# Designing a minibinder against dihydrolipoamide dehydrogenase

The site on dihydrolipoamide dehydrogenase was mostly loop, rich in aspartates and other polar residues, with a few hydrophobic side chains among them. Covering such a surface strips water from charged groups, a cost that a binder has to repay with well-placed partners.

Target: MKNILLFLALSSTILFTSCEGDPGPPGEPGGLVYANVFEVSPTFSYSDYPDNQYFTSVYNYPFEVYESDVVLVYRLSGLDDTTSPPADIWTQLPQNKFYQDGTGDFIQYNYNSTFISVQFTIEGNFDLTNIDPFDLNGQTFRIAVVPAEFAKTNPSMGDILEVMQTDGSQIEKIEL

Starting binder: QDFFAGLSEEQQQELLQFMRQMANNMDDPEEQLRMAQLMHQIVMGFSPEIREEFYDFVRELRKRRGQQ

Structure prediction before any mutation:
Amino acid sequence: MKNILLFLALSSTILFTSCEGDPGPPGEPGGLVYANVFEVSPTFSYSDYPDNQYFTSVYNYPFEVYESDVVLVYRLSGLDDTTSPPADIWTQLPQNKFYQDGTGDFIQYNYNSTFISVQFTIEGNFDLTNIDPFDLNGQTFRIAVVPAEFAKTNPSMGDILEVMQTDGSQIEKIEL
Amino acid sequence: QDFFAGLSEEQQQELLQFMRQMANNMDDPEEQLRMAQLMHQIVMGFSPEIREEFYDFVRELRKRRGQQ
Repeated sequence: MKNILLFLALSSTILFTSCEGDPGPPGEPGGLVYANVFEVSPTFSYSDYPDNQYFTSVYNYPFEVYESDVVLVYRLSGLDDTTSPPADIWTQLPQNKFYQDGTGDFIQYNYNSTFISVQFTIEGNFDLTNIDPFDLNGQTFRIAVVPAEFAKTNPSMGDILEVMQTDGSQIEKIEL
Repeated sequence: QDFFAGLSEEQQQELLQFMRQMANNMDDPEEQLRMAQLMHQIVMGFSPEIREEFYDFVRELRKRRGQQ
């Protein structure tokens, strides 16, 4: 019973059973509707105890934002390959990700925002120096700034792209 | 690593059988959920001391996934 290598391989596949939920149903749009979106793949830095969290640099919006606007953030959480063509899965923050490895560990992706800028965080219930590197590195977020009435409809990324009249190819990507 | 030595023979066989089932069902999301639930049941059968060693082992494994 010294199959540690087999156990290691099986444990990593258990981590892929994490439940990242579907986007919510489309909401009903209200009066004036607009959306401005940018995309970032940030670098997370660790803040040691007592904070025990990851955080990013602050990102200024590359477009004008009003104080009455609402900031919505979506994480690229996967690919739906049951569609033709396959579709990216965007999950609205805050998002919990539970490790299905028998530990009961979880992380939460979240953000803080003002009408000037946004910052991303990862918190959790364990020493986050033990985070899965795939949950830390290579993460992509879309930041949608929308009127408050549109935000109340709980829009999907698809709803936002429809308002922008784009397939997403024109979304501005911000480098570190 | 030493948590395996602390398991009974029955627990060792149960864990080994679970690992083989996981390898055979890696692409089925419904079976992945069932396997996660079964893993939880197996781990709750460990003594508290061995359970903590298992948690440390899994957390170390998790940390190392991106270092290849």

All structures and binding effects described here were computational predictions, not measurements. Each design was built on and compared with the reference, the best design up to that point. Substitutions always refer to the 68-residue helical binder, and residues numbered 97 and above belong to the target.

## 1. E30Q, M39A, Y55K

E30Q and M39A lay in helix 3, and Y55K in helix 4. The starting binder had no reliable pose from which to read contacts. Together, the substitutions were expected to enhance affinity greatly, and this design became the reference.

A39 packed against target D101 and K55 against T103, while Q30 made no lasting contact. Less bulk at 39 and a more positive charge may have suited the acidic loop, though neither effect was isolated.

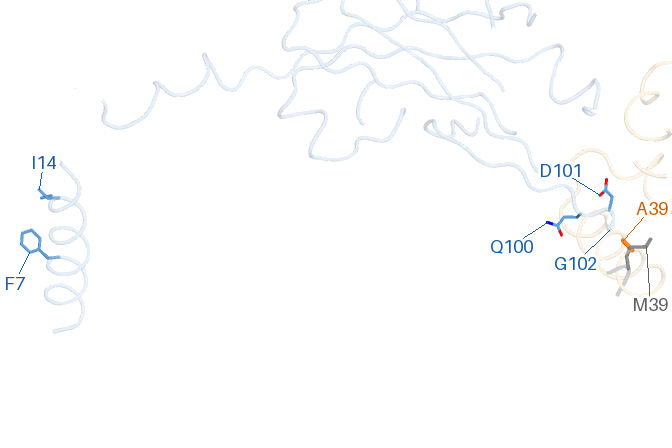
M39A near target Q100, D101 and G102, with the old side chain gray, the new one orange and target residues blue. Throughout, dashed lines are the polar contacts of just the one model drawn; a bond that most other predictions lack is treated as absent in the text.

## 2. H40A, F54Y, K63A

H40, in helix 3, had no persistent contact. In helix 4, F54 rested on target G102 and K63 on N130. A large reduction in affinity was expected.

Y54 hydrogen-bonded to the D101 backbone, A63 still touched N130, and A40 stayed unengaged. Binder M35 lost Q100 and R62 lost I131, suggesting that the new bond came at the expense of packing.

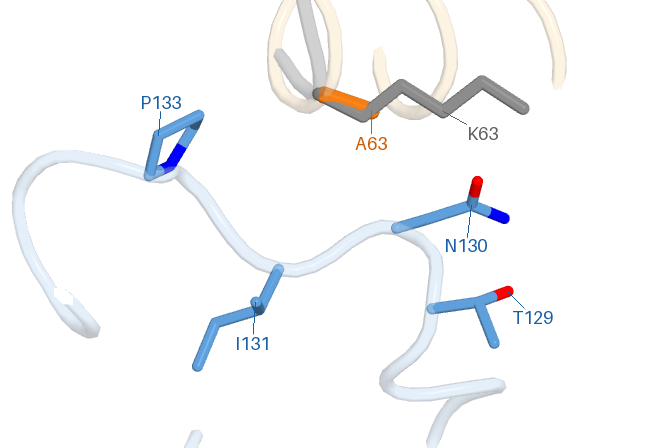
K63A beside target T129, N130, I131 and P133.

## 3. L15M, F54Y

L15, in helix 2, had no steady partner, and F54 lay against G102. The pair was expected to reduce affinity.

M15 found no partner either. Y54 packed on D101 and G102 and bonded to the D101 backbone, but the pose shifted: binder F18 and A39 lost D101, and M35 lost Q100. Accommodating the hydroxyl may have displaced the binder.

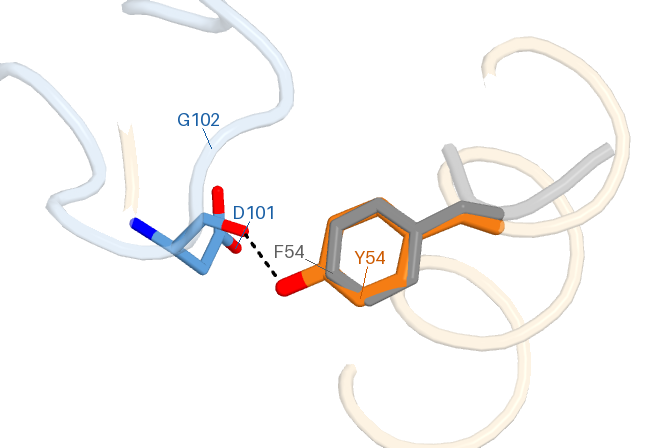
F54Y beside target D101 and G102.

## 4. R62N, K63Y, R65K

R62, in helix 4, formed salt bridges with target D101 and D105, hydrogen-bonded to T103, and packed against Y99, I131 and D132. K63 touched N130, while loop residue R65 paired with D132 and packed on F134. These substitutions were expected to reduce affinity sharply.

No reliable pose remained. Asparagine lacks arginine's reach and charge, making R62N a plausible cause, although the other two could have contributed.

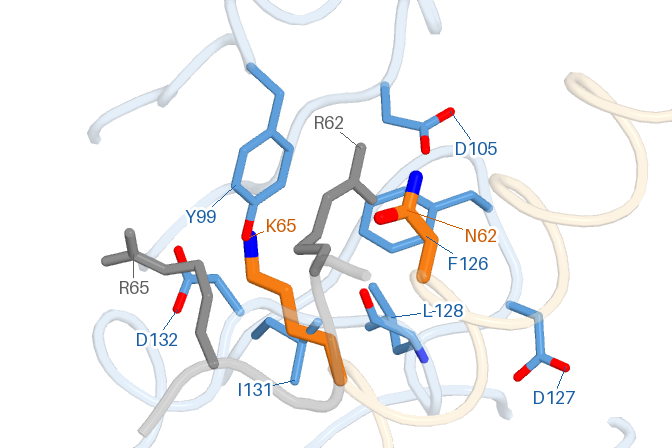
R62N and R65K overlaid on the reference pose, near target Y99, D105, I131 and D132.

## 5. Q17E, V43T

Q17, in helix 2, made no lasting contact, and V43, in helix 3, only grazed G102. Affinity was expected to be strongly enhanced, and this design became the reference, carrying the substitutions of design 1 with it.

Neither new residue held a target contact. Elsewhere, binder Q32 packed on Q100, and D27 gained a salt bridge with K97 while approaching the like-charged D135. The effect appeared indirect, and the contacts did not show how it arose.

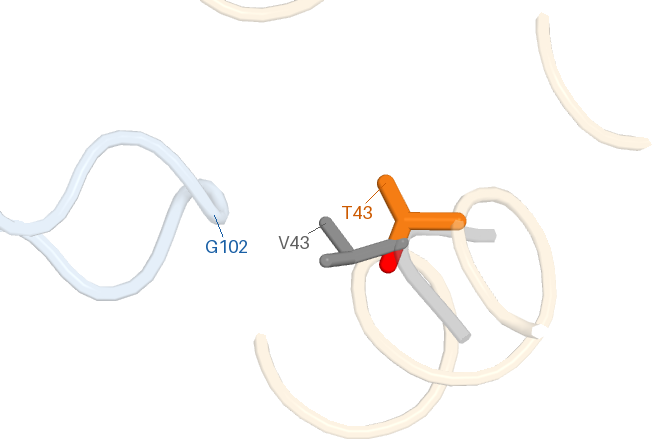
V43T near target G102.

## 6. A39V, R62Q

A39 lightly brushed D101 and G102. R62 held its network around D101 and D105, now including a hydrogen bond to the N130 backbone. The design was expected to reduce affinity substantially.

It had no dependable pose. Glutamine, like asparagine, cannot form salt bridges, and the branched valine may also have crowded the loop.

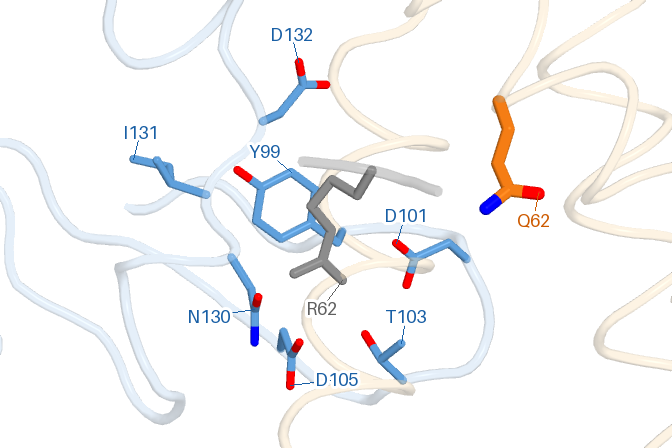
R62Q overlaid on the reference pose, among target Y99, D101, T103, D105 and D132.

## 7. F54Y, K63A

In the reference, F54 contacted G102 and K63 contacted N130. Changing both was expected to reduce affinity markedly.

Both contacts survived, and Y54 added its bond to the D101 backbone. However, the binder's F18 lost D101, M26 lost F134, and D27 lost K97. The resemblance to design 2 suggested that H40A had not been needed for that decline.

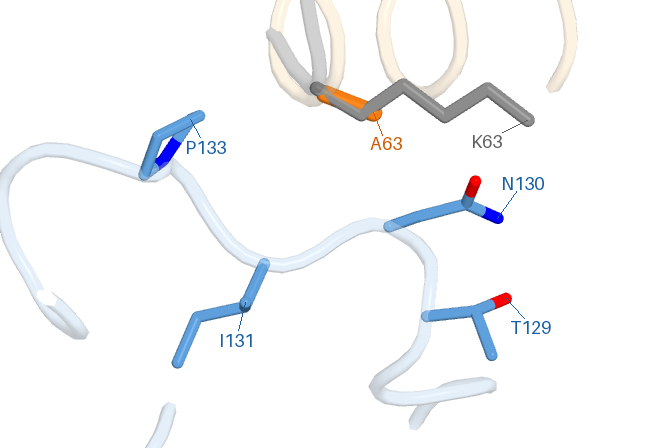
K63A next to target N130 and I131.

## 8. D2E, Q13E, F54Y

D2 in helix 1 and Q13 in helix 2 had no stable contacts, whereas F54 packed on G102. The expectation was greatly reduced affinity.

Neither glutamate engaged the target. Y54 again bonded to the D101 backbone and binder M22 gained contact with D101, but D27 left both K97 and D135. The hydroxyl or the added negative charge could have been responsible.

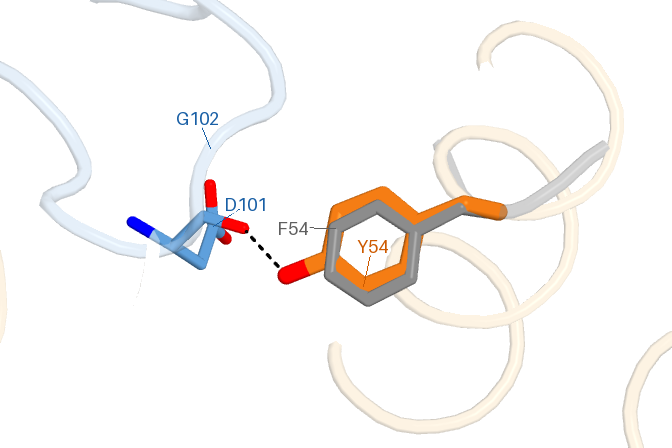
F54Y with target D101 and G102.

## 9. F18L, K55E, R65V

F18, in helix 2, packed on D101, K55 packed on T103, and R65 contacted D132 and F134. This combination was expected to reduce affinity steeply.

No pose could be assigned with confidence. Removing two positive charges and adding a negative one probably disfavored an approach to the aspartates.

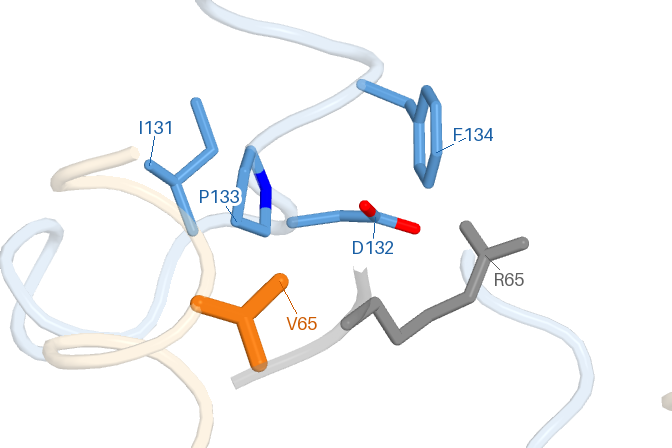
R65V overlaid on the reference pose, near target D132 and F134.

## 10. K55R, R65P

K55 lay against T103, and R65 supplied the salt bridge to D132. Here, affinity was expected to be much reduced.

The pose became uncertain. K55R preserved charge, so suspicion fell more on proline, which cannot pair with D132 and constrains the backbone. Arginine's bulkier tip at 55 was not excluded.

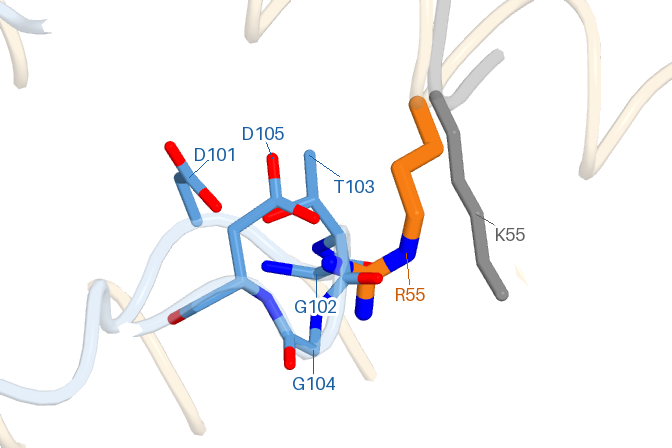
K55R overlaid on the reference pose, beside target D101, T103 and D105.

## 11. L15M, F54Y

The pair from design 3 was applied to the current reference, where L15 had no steady contact and F54 touched G102. It was again expected to reduce affinity.

Y54 bonded to the D101 backbone and packed on D101 and G102, with M15 unengaged. Only the proximity of binder D27 to D135 disappeared. Separating like charges should help, so the contacts left this result unexplained.

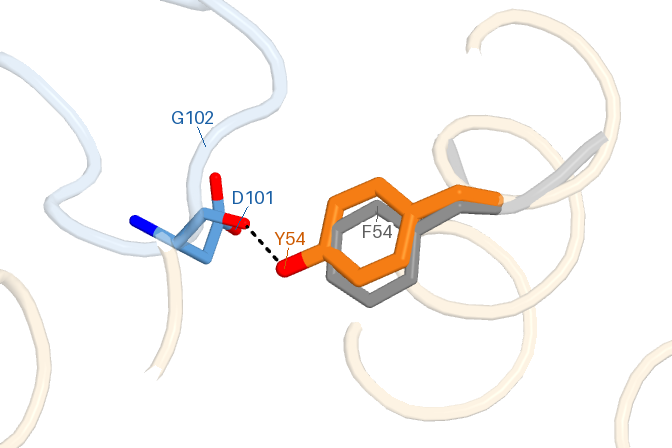
F54Y against target D101 and G102.

## 12. D2E, F18L

D2 had no regular partner, and F18 packed against D101. The expected effect was a large reduction in affinity.

Neither E2 nor L18 held a contact. Binder A36 gained D101, but M26 lost F134 and D27 moved away from K97 and D135. Leucine may have been too small to replace the ring, although D2E was not tested separately.

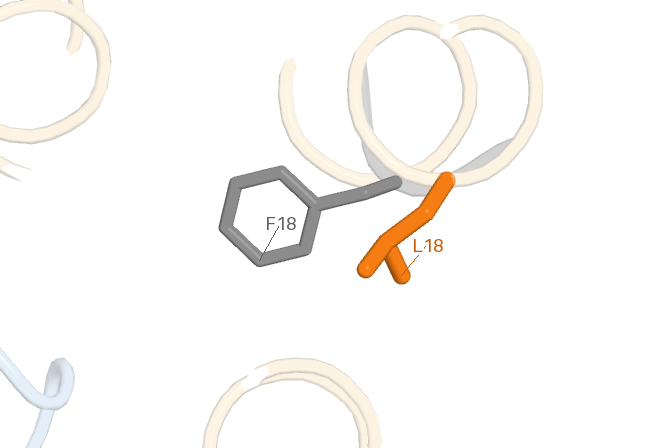
F18L, with the old binder overlaid on the new pose and no target residue close enough to draw.

## 13. R51K, F54Y

R51, in helix 4, had no persistent target contact, and its neighbor F54 covered G102. Together, the substitutions were expected to reduce affinity heavily.

No credible pose emerged. Other Y54 designs had retained one, so R51 may have had a structural role that target contacts did not reveal.

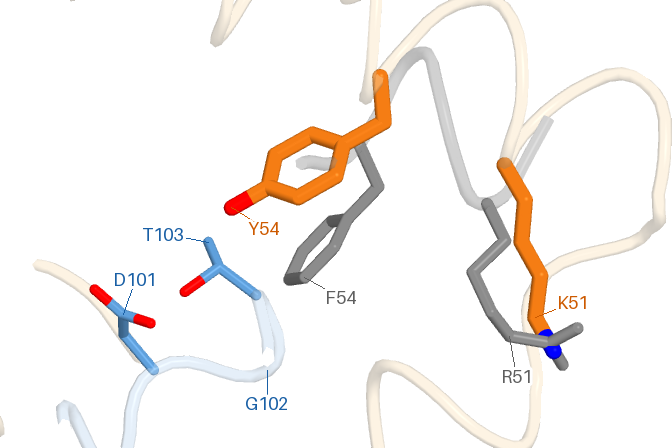
F54Y and R51K overlaid on the reference pose, near target D101, G102 and T103.

## 14. F18L, F54Y, V58R

F18 touched D101, F54 touched G102, and V58, in helix 4, packed on D101 and T103. Affinity was expected to be severely reduced.

R58 kept valine's partners without forming a salt bridge, Y54 bonded to the D101 backbone, and L18 lost contact. The pose shifted, giving binder K63 a hydrogen bond to N130 but separating M26 from F134 and D27 from K97. Positive charge near an aspartate was apparently not sufficient in this combination.

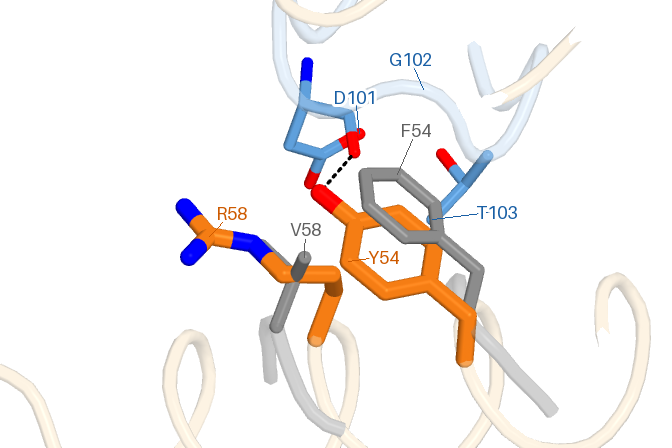
V58R and F54Y near target D101, G102 and T103, with the old binder overlaid on the new pose.

## 15. F18Y, R59V, R65L

F18 packed on D101. R59, in helix 4, paired with D105 and touched N130, while R65 paired with D132. The three substitutions were expected to reduce affinity by a wide margin.

The design lacked a trustworthy pose, probably because hydrophobic side chains could replace neither salt bridge. The effect of F18Y could not be separated.

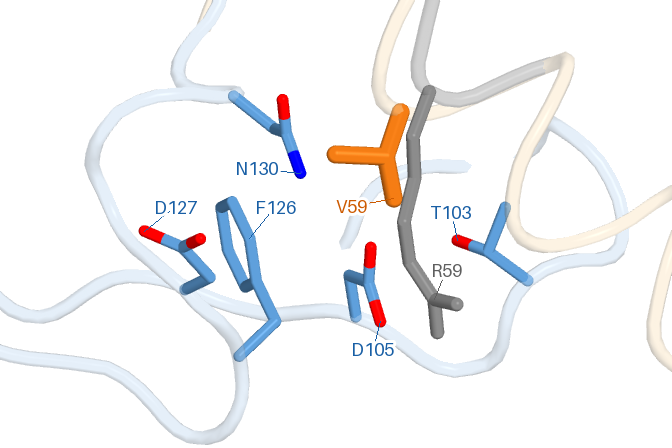
R59V overlaid on the reference pose, near target D105, F126 and N130.

## What the predictions favored

Design 5 was the best overall, combining Q17E, E30Q, M39A, V43T and Y55K. It had a confidently modelled interface and was expected to enhance affinity greatly over the start.

Final binder: QDFFAGLSEEQQQELLEFMRQMANNMDDPQEQLRMAQLAHQITMGFSPEIREEFKDFVRELRKRRGQQ

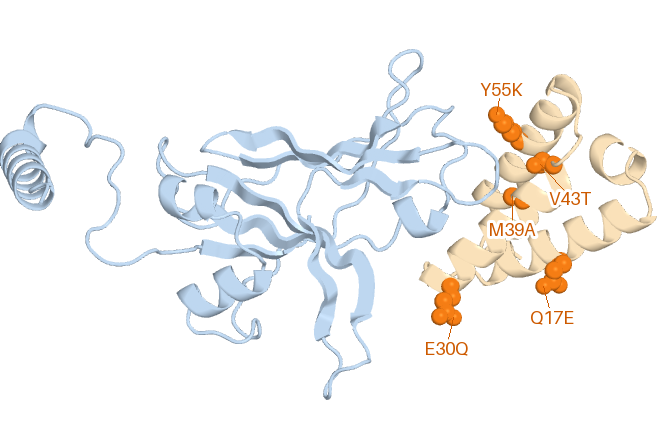
The final complex, with the target pale blue, the binder pale orange and side chains that differ from the start as orange spheres.

The predictions favored long, positive side chains facing the target's aspartates: binder R62 at D101 and D105, R59 at D105, and R65 at D132. Every design that replaced one of these lost its reliable pose, even when the set included R65K.

Around target Q100 to T103, they favored close packing from binder F18, Q32, F54, K55 and V58, with small residues at 36 and 39 and a backbone hydrogen bond from A36 to Q100. Binder M26 on F134, D27 paired with K97, and K63 on N130 completed the interface.

The predictions argued against removing those arginines, replacing F18, or putting tyrosine at 54, whose extra hydrogen bond never accompanied an improvement. Since no substitution was tested alone, these preferences remained inferences from combinations.